The target is the mitochondrial Cx9C motif-containing protein 4 from Torulaspora: MSDPCKPEACAIQNCLISSDYKESKCQDLVDQLYRCCDKFYKEDGKENKSPCCPKPDLLALKMKQRGL

The starting binder is a nanobody (VHH): EVQLVESGGGQVETGGSLRLSCQASGSDDSIWMEAWFRQRPGKEREFVATIRGADGSITYGSSVKGRFTISRDNAKSTVYLQMNSLKPEDTAVYYCYALSHGLFSWGQGTQVTVSS

The two are predicted to dock like this:
């Protein structure tokens, strides 16, 4: 299973479309994506790559900024 | 981080045409979708057009359908908005928007002014 966080990525896109691009309504889904991506990198190491996830350094920064 | 730079705005007469460009730059080419929004004087930002990266599907706002065309050149990382049959009501700041990896990116905007 090469893209375990794809459902979380799709949920964000669908939320934006359904909310008329109101980003504030979709923030919990962004948090869920980042939690999924964090688990993904920790289980398989930082050499893993996913088009659904920020690179590990950016992910860590964004999670810190969001208190995750 | 994806950075967006709009260009192509300006002043044009009613009935005229303009083509806006939005060039994306940054460390990641995995943009999930791109869109154009506009903010008319005294109004809230409103949706104009979107194009999804995965399948190229396109949606337009009802006020611009049939007059505006969104397109993308993946080789140049650039999204275009061709605006035809312009009306004074199209006068606004036009913003480019992109979604990548849960990151929401907005351009700084380009002014379009349609004179009557």
């Amino acid at each position: 299973m090469s893209d375990p966080c794809k459902p979380e990525a799709c949920a964000i896109q669908n939320c934006l479309i359904s909310s008329d691009y109101k980003e504030s309504k979709c923030q919990d889904l962004v948090d869920q994506l980042y939690r999924c991506c964090d688990k993904f990198y920790k289980e398989d190491g930082k050499e893993n790559k996913s088009p659904c996830c920020p690179k590990p350094d950016l992910l860590a920064l964004k999670m810190k900024q969001r208190g995750l | 981080e994806v950075q967006l730079v709009e260009s192509g705005g300006g002043q044009v007469e009613t009935g005229g045409s303009l083509r806006l460009s939005c060039q994306a730059s940054g460390s990641d080419d995995s943009i999930w979708m791109e869109a154009w929004f506009r903010q008319r004087p005294g109004k809230e930002r409103e949706f104009v057009a979107t194009i999804r990266g995965a399948d190229g599907s396109i949606t337009y706002g009802s006020s611009v359908k049939g007059r505006f065309t969104i397109s993308r050149d993946n080789a140049k990382s650039t999204v275009y908005l061709q605006m035809n049959s312009l009306k004074p009501e199209d006068t606004a700041v036009y913003y480019c928007y992109a979604l990548s990896h849960g990151l929401f990116s907005w351009g700084q905007g380009t002014q379009v002014t349609v004179s009557s």

The site spans target helices bearing Ile12, Gln13, Leu16, Glu23 and Val30, and loops bearing Tyr21 and Pro51 to Lys55. Binder Trp32 and Met33 in CDR1 and Leu99 and Phe104 in CDR3 cover the helical surface, while framework Phe37 and Phe47 meet target Tyr21. Binder Tyr97 and Trp106 hydrogen-bond to target Glu23.

Numbering is sequential along each chain and follows no antibody scheme. All structures and changes in binding come from computation, not experiment. Each trial is compared with the parent sequence, the best design up to that point.

## Trial 1

With Ser27Tyr and Ser30Gly in CDR1 and Phe104Asp in CDR3, predicted affinity decreases. Phe104 originally lies against target Ile12, Leu16, Glu23 and Val30. The variant cannot be placed reliably, but a carboxylate probably suits neither the hydrophobic residues nor the acidic one.

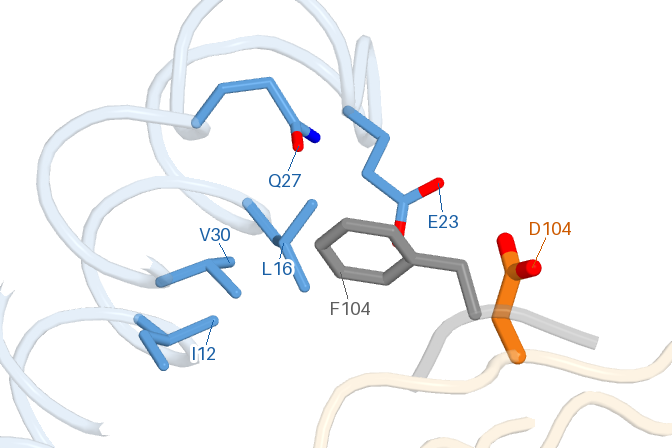
Phe104Asp, with the old side chain in gray, the new in orange, and target Ile12, Leu16, Glu23 and Val30 in blue. These views use one predicted model apiece and draw its polar contacts as dashes; the text counts only contacts that most of the models share.

## Trial 2

Trp32Phe, Met33Leu and Leu99Val leave computed binding about the same. Phe32 keeps most of the tryptophan's contacts and adds a backbone hydrogen bond to target Gln13. Binder Leu33 trades target Leu16 for Ile17, while Val99 retains only Leu16. These conservative substitutions appear tolerated together but are not kept.

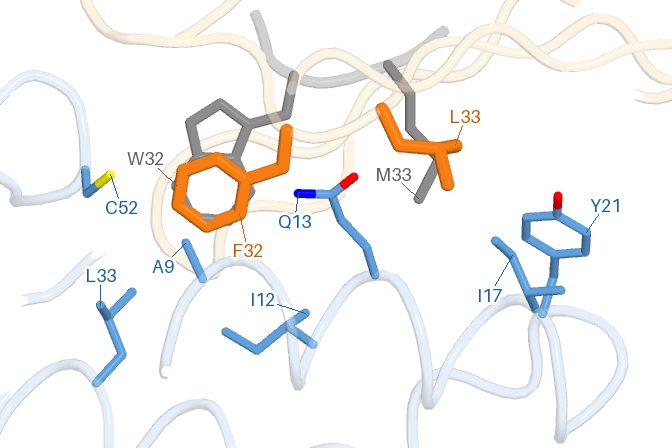
Trp32Phe and Met33Leu beside target Ala9, Gln13, Ile17 and Tyr21.

## Trial 3

The CDR3 pair Leu99Pro and Phe104Tyr is disfavored by the calculation. Both original residues touch target Ile12 and Leu16, and the variant has no dependable pose. Proline may distort the loop, or the tyrosine hydroxyl may be costly to bury.

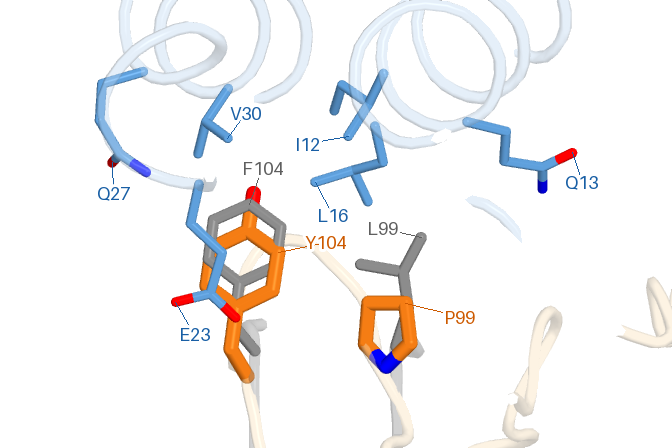
Leu99Pro and Phe104Tyr near target Ile12, Leu16 and Val30.

## Trial 4

Ser30Ile in CDR1 and Thr50Asn in CDR2 make no clear difference to predicted affinity. Ile30 rests more fully on target Pro51, and Asn50 hydrogen-bonds to target Tyr21. Phe104 loses contact with target Ile12, possibly offsetting those additions.

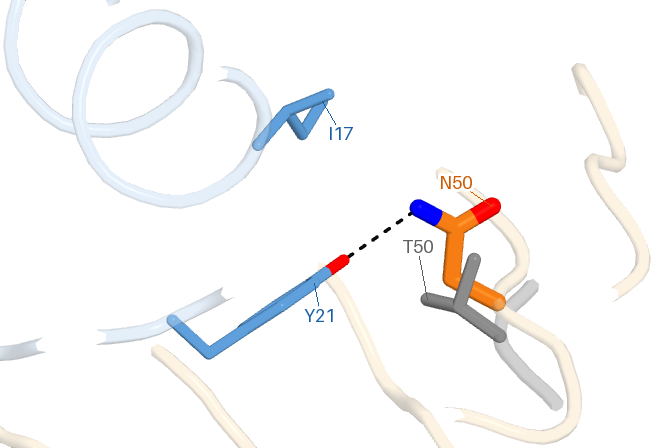
Thr50Asn beside target Ile17 and Tyr21.

## Trial 5

After Thr50Val, Gly102Tyr and Phe104Gly, the modelled interaction gets weaker. The variant's placement is uncertain. Glycine at 104 removes the ring covering target Leu16 and Val30, and tyrosine at 102 may crowd the space beside target Leu33 and Tyr34.

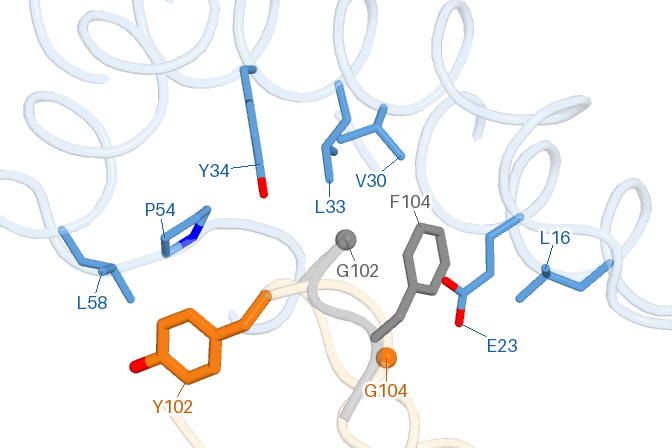
Gly102Tyr and Phe104Gly, laid onto the parent's pose, near target Leu16, Val30 and Tyr34.

## Trial 6

Ser30Thr, Gly53Ile and His101Asn are favored by the calculation, and all enter the parent sequence. Thr30 makes fuller contact with target Pro51. In CDR3, Asn101 hydrogen-bonds to the backbone of target Cys53, whereas histidine bonded to that of Pro51; the compact amide may fit this loop better. Binder Leu103 shifts from target Lys62 to Val30 and Tyr34. Ile53 in CDR2 has no steady target contact, so its role is unexplained.

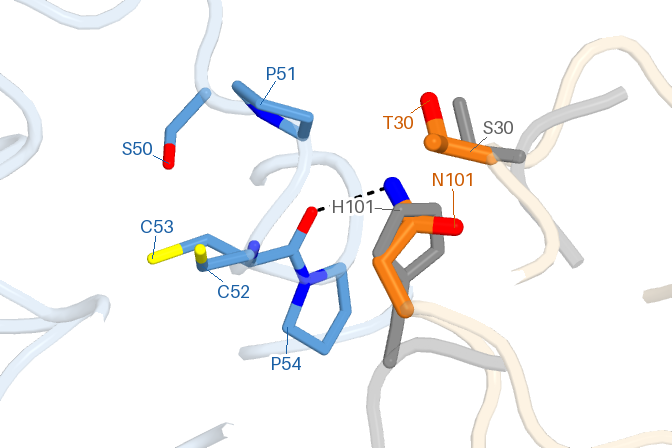
His101Asn and Ser30Thr along target Ser50 to Pro54.

## Trial 7

Combining Leu99His, Asn101Tyr and Phe104Ile lowers predicted affinity. His99 keeps only target Leu16, Ile104 keeps only Glu23, and Tyr101 exchanges the Cys53 hydrogen bond for one from its own backbone to Tyr34. Binder Tyr97 also loses its bond to target Glu23. Thinner hydrophobic coverage of the helices is a plausible cause.

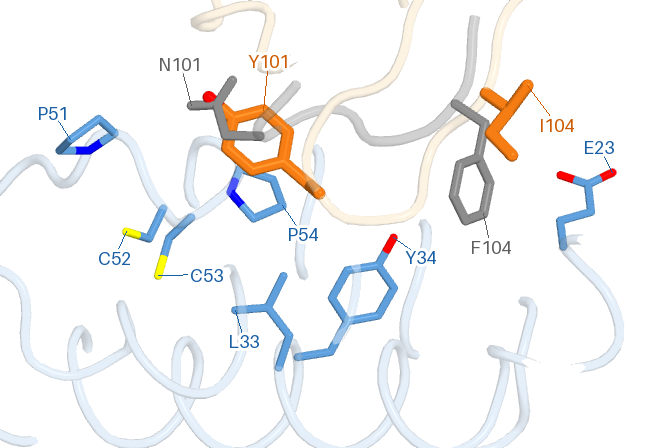
Asn101Tyr and Phe104Ile with target Glu23, Tyr34 and Pro51 to Pro54.

## Trial 8

With Trp32Ile, Thr50Met and Tyr97Phe, computed binding goes down. Ile32 retains target Gln13 but loses Ala9, Cys52 and the hydrogen bond to the Pro51 backbone. Phe97 touches target Leu16 but lacks the hydroxyl that bonded to Glu23, and Met50 only grazes Tyr21. New polar contacts elsewhere apparently do not compensate.

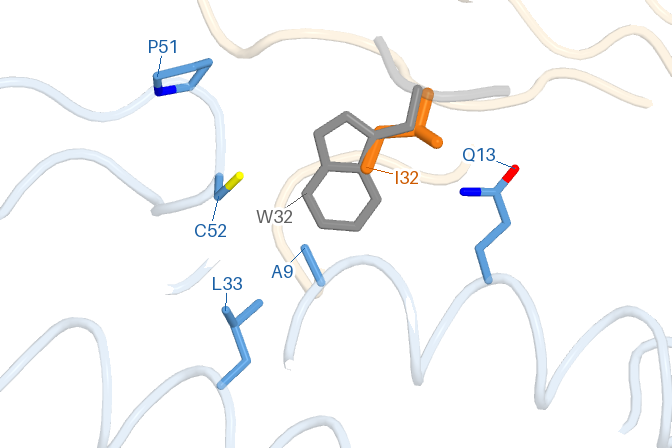
Trp32Ile among target Ala9, Gln13, Pro51 and Cys52.

## Trial 9

Trp32Phe, Ala54Glu and Leu103Gly increase predicted affinity and are carried forward. Phe32 preserves packing against target Ala9, Gln13 and Cys52, though not the Pro51 hydrogen bond. Glu54 in CDR2 forms a salt bridge with target Lys6, where alanine had no partner. Gly103 gives up most of the leucine's packing, while binder Glu1 engages target Lys62 and Asp28 meets Lys55. Charge pairing probably contributes, although no substitution is isolated.

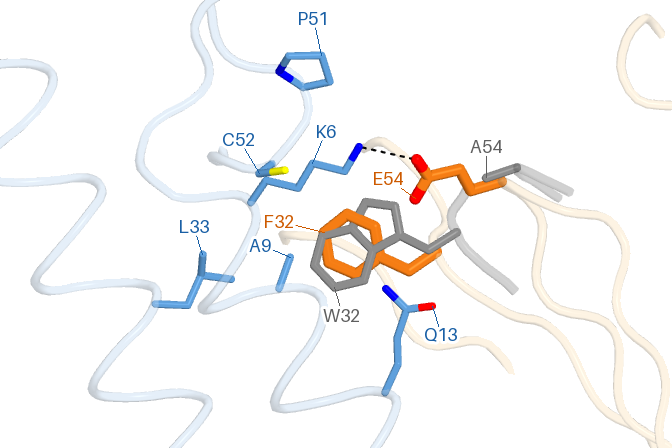
Trp32Phe and Ala54Glu with target Lys6, Ala9, Gln13 and Cys52.

## Trial 10

Thr50Tyr and Arg52Ile, both in CDR2, weaken the modelled interaction. In the parent sequence, Thr50 hydrogen-bonds to target Tyr21 and Arg52 to target Asn14. Both bonds disappear, and packing of Tyr50 against target Ile17 seems an insufficient replacement.

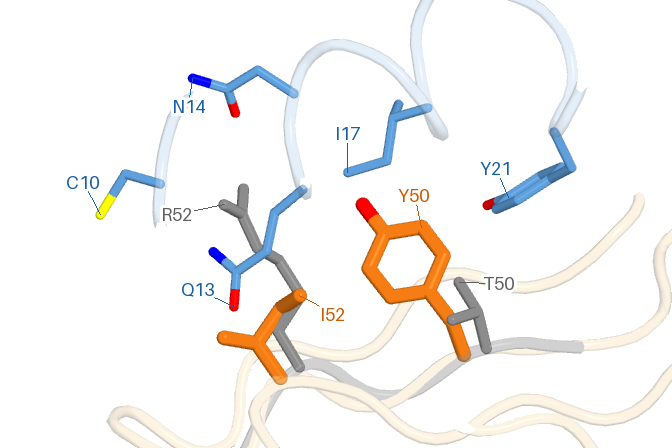
Arg52Ile and Thr50Tyr near target Asn14, Ile17 and Tyr21.

## Trial 11

When Thr30Ile accompanies Arg52Leu, computed binding drops sharply. Ile30 still touches target Pro51 but has no hydroxyl to bond to its backbone, and Leu52 loses the bond to target Asn14. Together with trial 10, this suggests that position 52 prefers a long polar side chain.

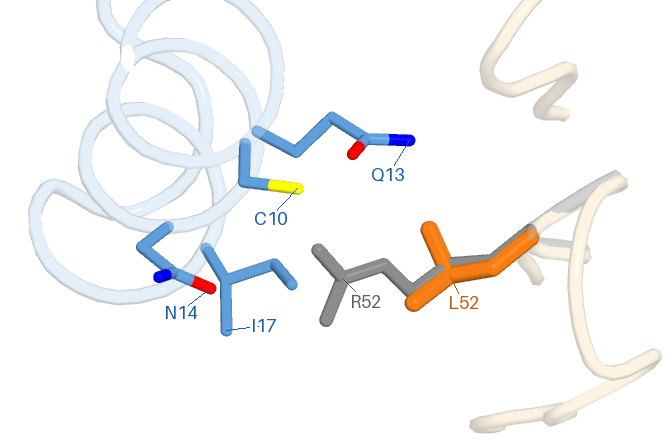
Arg52Leu beside target Gln13, Asn14 and Ile17.

## Trial 12

Asp28Trp, Gly103Arg and Phe104Trp are strongly disfavored by the calculation. Trp28 in CDR1 forfeits the salt bridge to target Lys55. Arg103 only brushes the target, near the like-charged Lys62, and Trp104 swaps target Ile12 for Gln27. Binder Asn101 also loses hydrogen bonds, so both poorer charge pairing and a disturbed CDR3 may contribute.

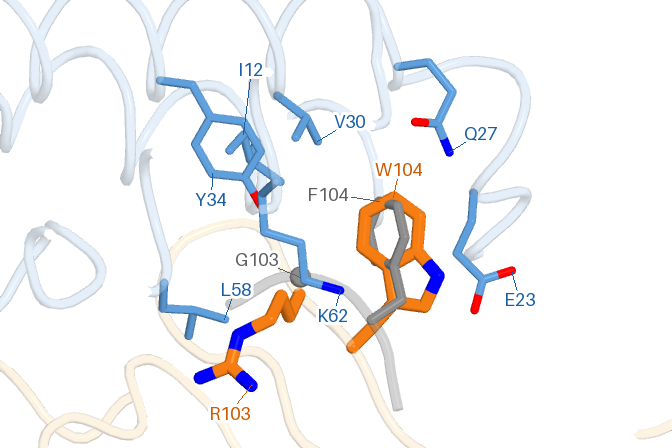
Phe104Trp and Gly103Arg with target Ile12, Gln27, Tyr34 and Lys62.

## Trial 13

Met33Trp, Asn101Gly and Phe104Ser bring a large decrease in predicted affinity. No reliable complex emerges. Likely costs are the loss of the amide facing the target's Pro51 and Cys53 backbone and of the ring covering its hydrophobic patch.

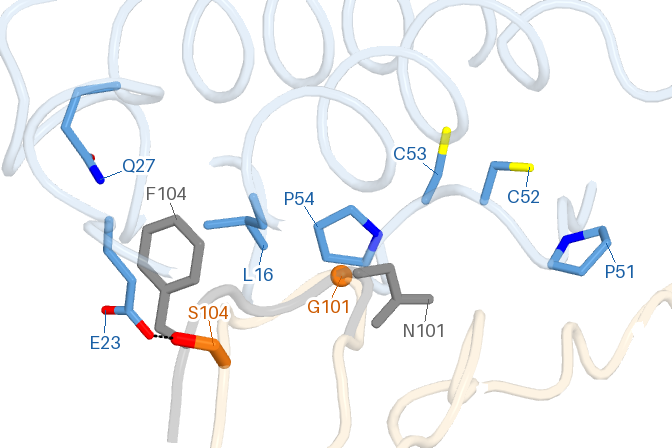
Asn101Gly and Phe104Ser near target Leu16, Glu23 and Pro51 to Pro54.

## Trial 14

With Tyr97Glu, Gly103Ile and Phe104Ser, the modelled interaction gets much weaker. The new contacts cannot be assigned with confidence. Glu97 would put a negative charge where tyrosine hydrogen-bonds to target Glu23, and serine again removes the aromatic packing at 104.

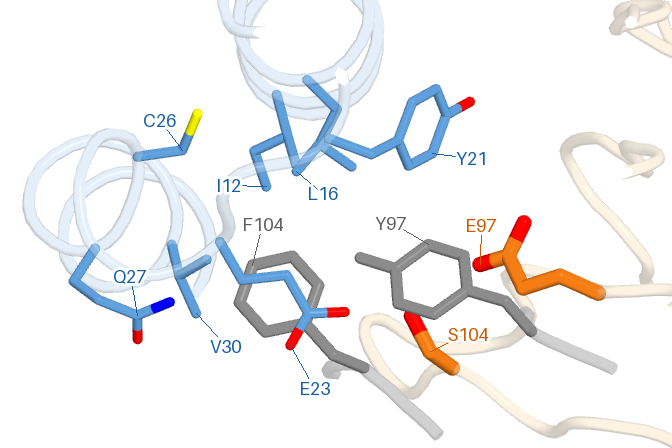
Phe104Ser and Tyr97Glu around target Leu16, Tyr21, Glu23 and Val30.

## Trial 15

Leu99Asn, Asn101Asp and Phe104Arg send computed binding steeply down. The pose is unresolved, but polar side chains at 99 and 104 would poorly match target Ile12 and Leu16. Aspartate at 101 also lacks asparagine's side-chain hydrogen-bond donor.

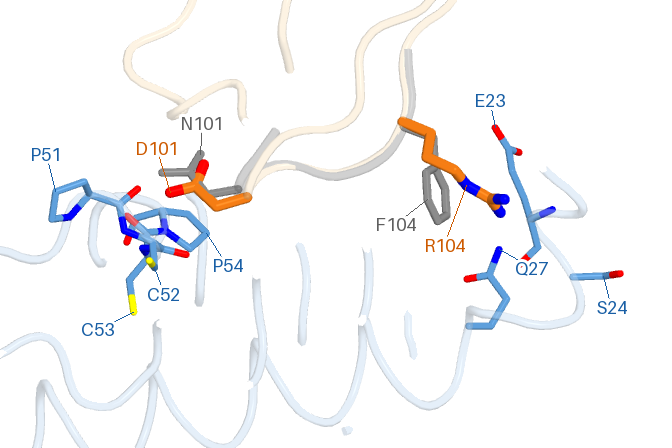
Asn101Asp and Phe104Arg, overlaid on the parent's pose, with target Glu23, Gln27 and Pro51 to Pro54.

## Trial 16

For Asp29Ser, Phe32Ala and Glu54Thr, predicted affinity decreases. Ala32 loses the ring's contacts with target Ala9 and Cys52, and Thr54 loses the Lys6 salt bridge. These losses probably matter more than the faint contact with target Leu58 given up at 29.

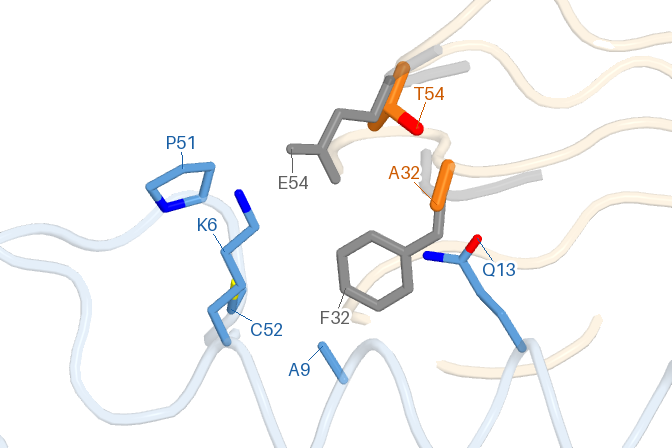
Phe32Ala and Glu54Thr with target Lys6, Ala9, Gln13 and Cys52.

## Trial 17

The set Phe32Trp, Met33Leu and Glu54Ala is disfavored by the calculation. Trp32 regains its bond to the target Pro51 backbone as Thr30 loses its own, and binder Leu33 loses target Gln13. Ala54 cannot pair with target Lys6, which, alongside trials 9 and 16, suggests that this salt bridge is useful.

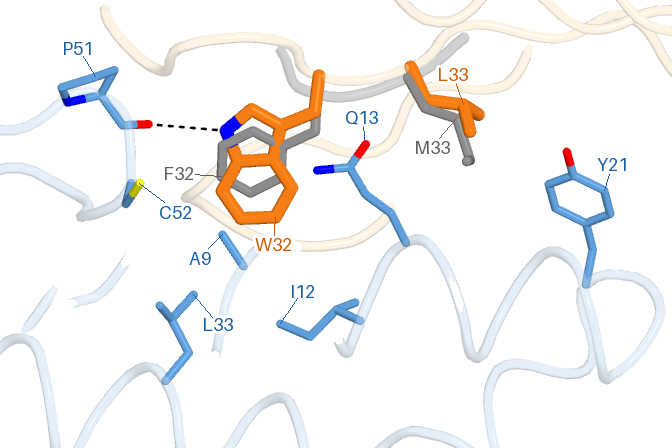
Phe32Trp and Met33Leu beside target Ala9, Gln13, Tyr21 and Pro51.

## Trial 18

With Asp29Leu and Met33Leu in CDR1, computed binding goes up, and both are kept. Leu29 packs against target Leu58, which aspartate scarcely reached. Binder Leu33 retains target Gln13 and Ile17 but loses Tyr21. The new hydrophobic contact at 29 is a plausible source of the gain, since Met33Leu also appears in neutral and disfavored variants, but neither is tested alone.

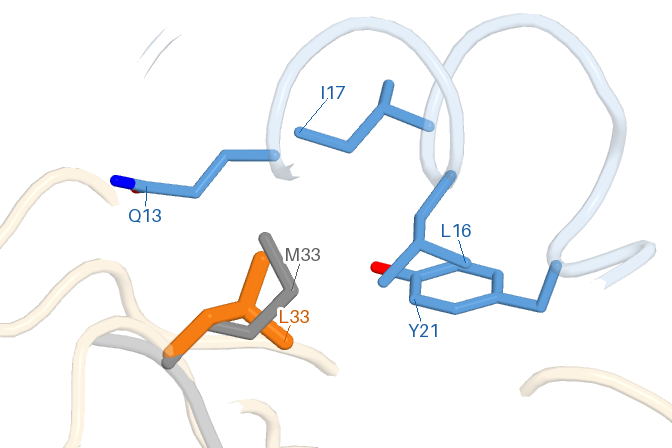
Met33Leu among target Gln13, Leu16, Ile17 and Tyr21.

## The resulting design

The best design overall comes from trial 18: EVQLVESGGGQVETGGSLRLSCQASGSDLTIFLEAWFRQRPGKEREFVATIRIEDGSITYGSSVKGRFTISRDNAKSTVYLQMNSLKPEDTAVYYCYALSNGGFSWGQGTQVTVSS

It carries Asp29Leu, Ser30Thr, Trp32Phe, Met33Leu, Gly53Ile, Ala54Glu, His101Asn and Leu103Gly. Its predicted binding is far stronger than that of the starting binder, and its interface is modelled with confidence.

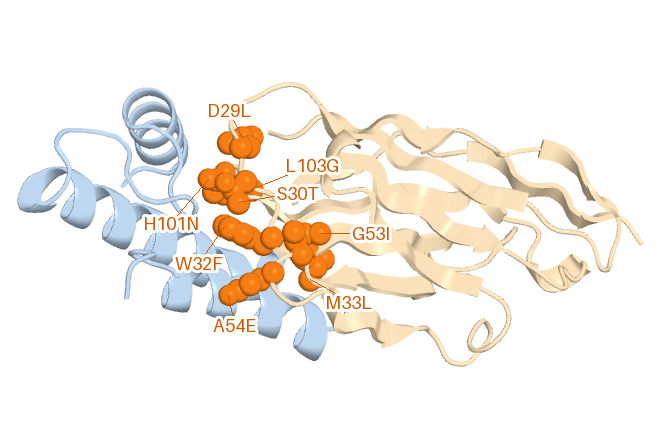
The final complex, with the target in pale blue, the binder in pale orange and the substituted side chains as orange spheres.

The predictions favor a hydrophobic center, with binder Phe32, Leu99 and Phe104 on the target helices and Phe37 and Phe47 against target Tyr21. Every variant replacing Phe104 is disfavored, even with another aromatic residue, although each also carries other substitutions.

Around this center, they favor hydrogen-bonding side chains: Thr30 and Asn101 for the target's Pro51 to Cys53 backbone, Thr50 for its Tyr21, Arg52 for its Asn14, and Tyr97 and Trp106 for its Glu23. At the edges, binder Asp28 and Glu54 complement target Lys55 and Lys6, and Leu29 suits target Leu58. The calculations argue against small or charged residues at 104, polar residues at 99, loss of the ring at 32, aliphatic replacements for Arg52, and removal of either acidic partner of these lysines.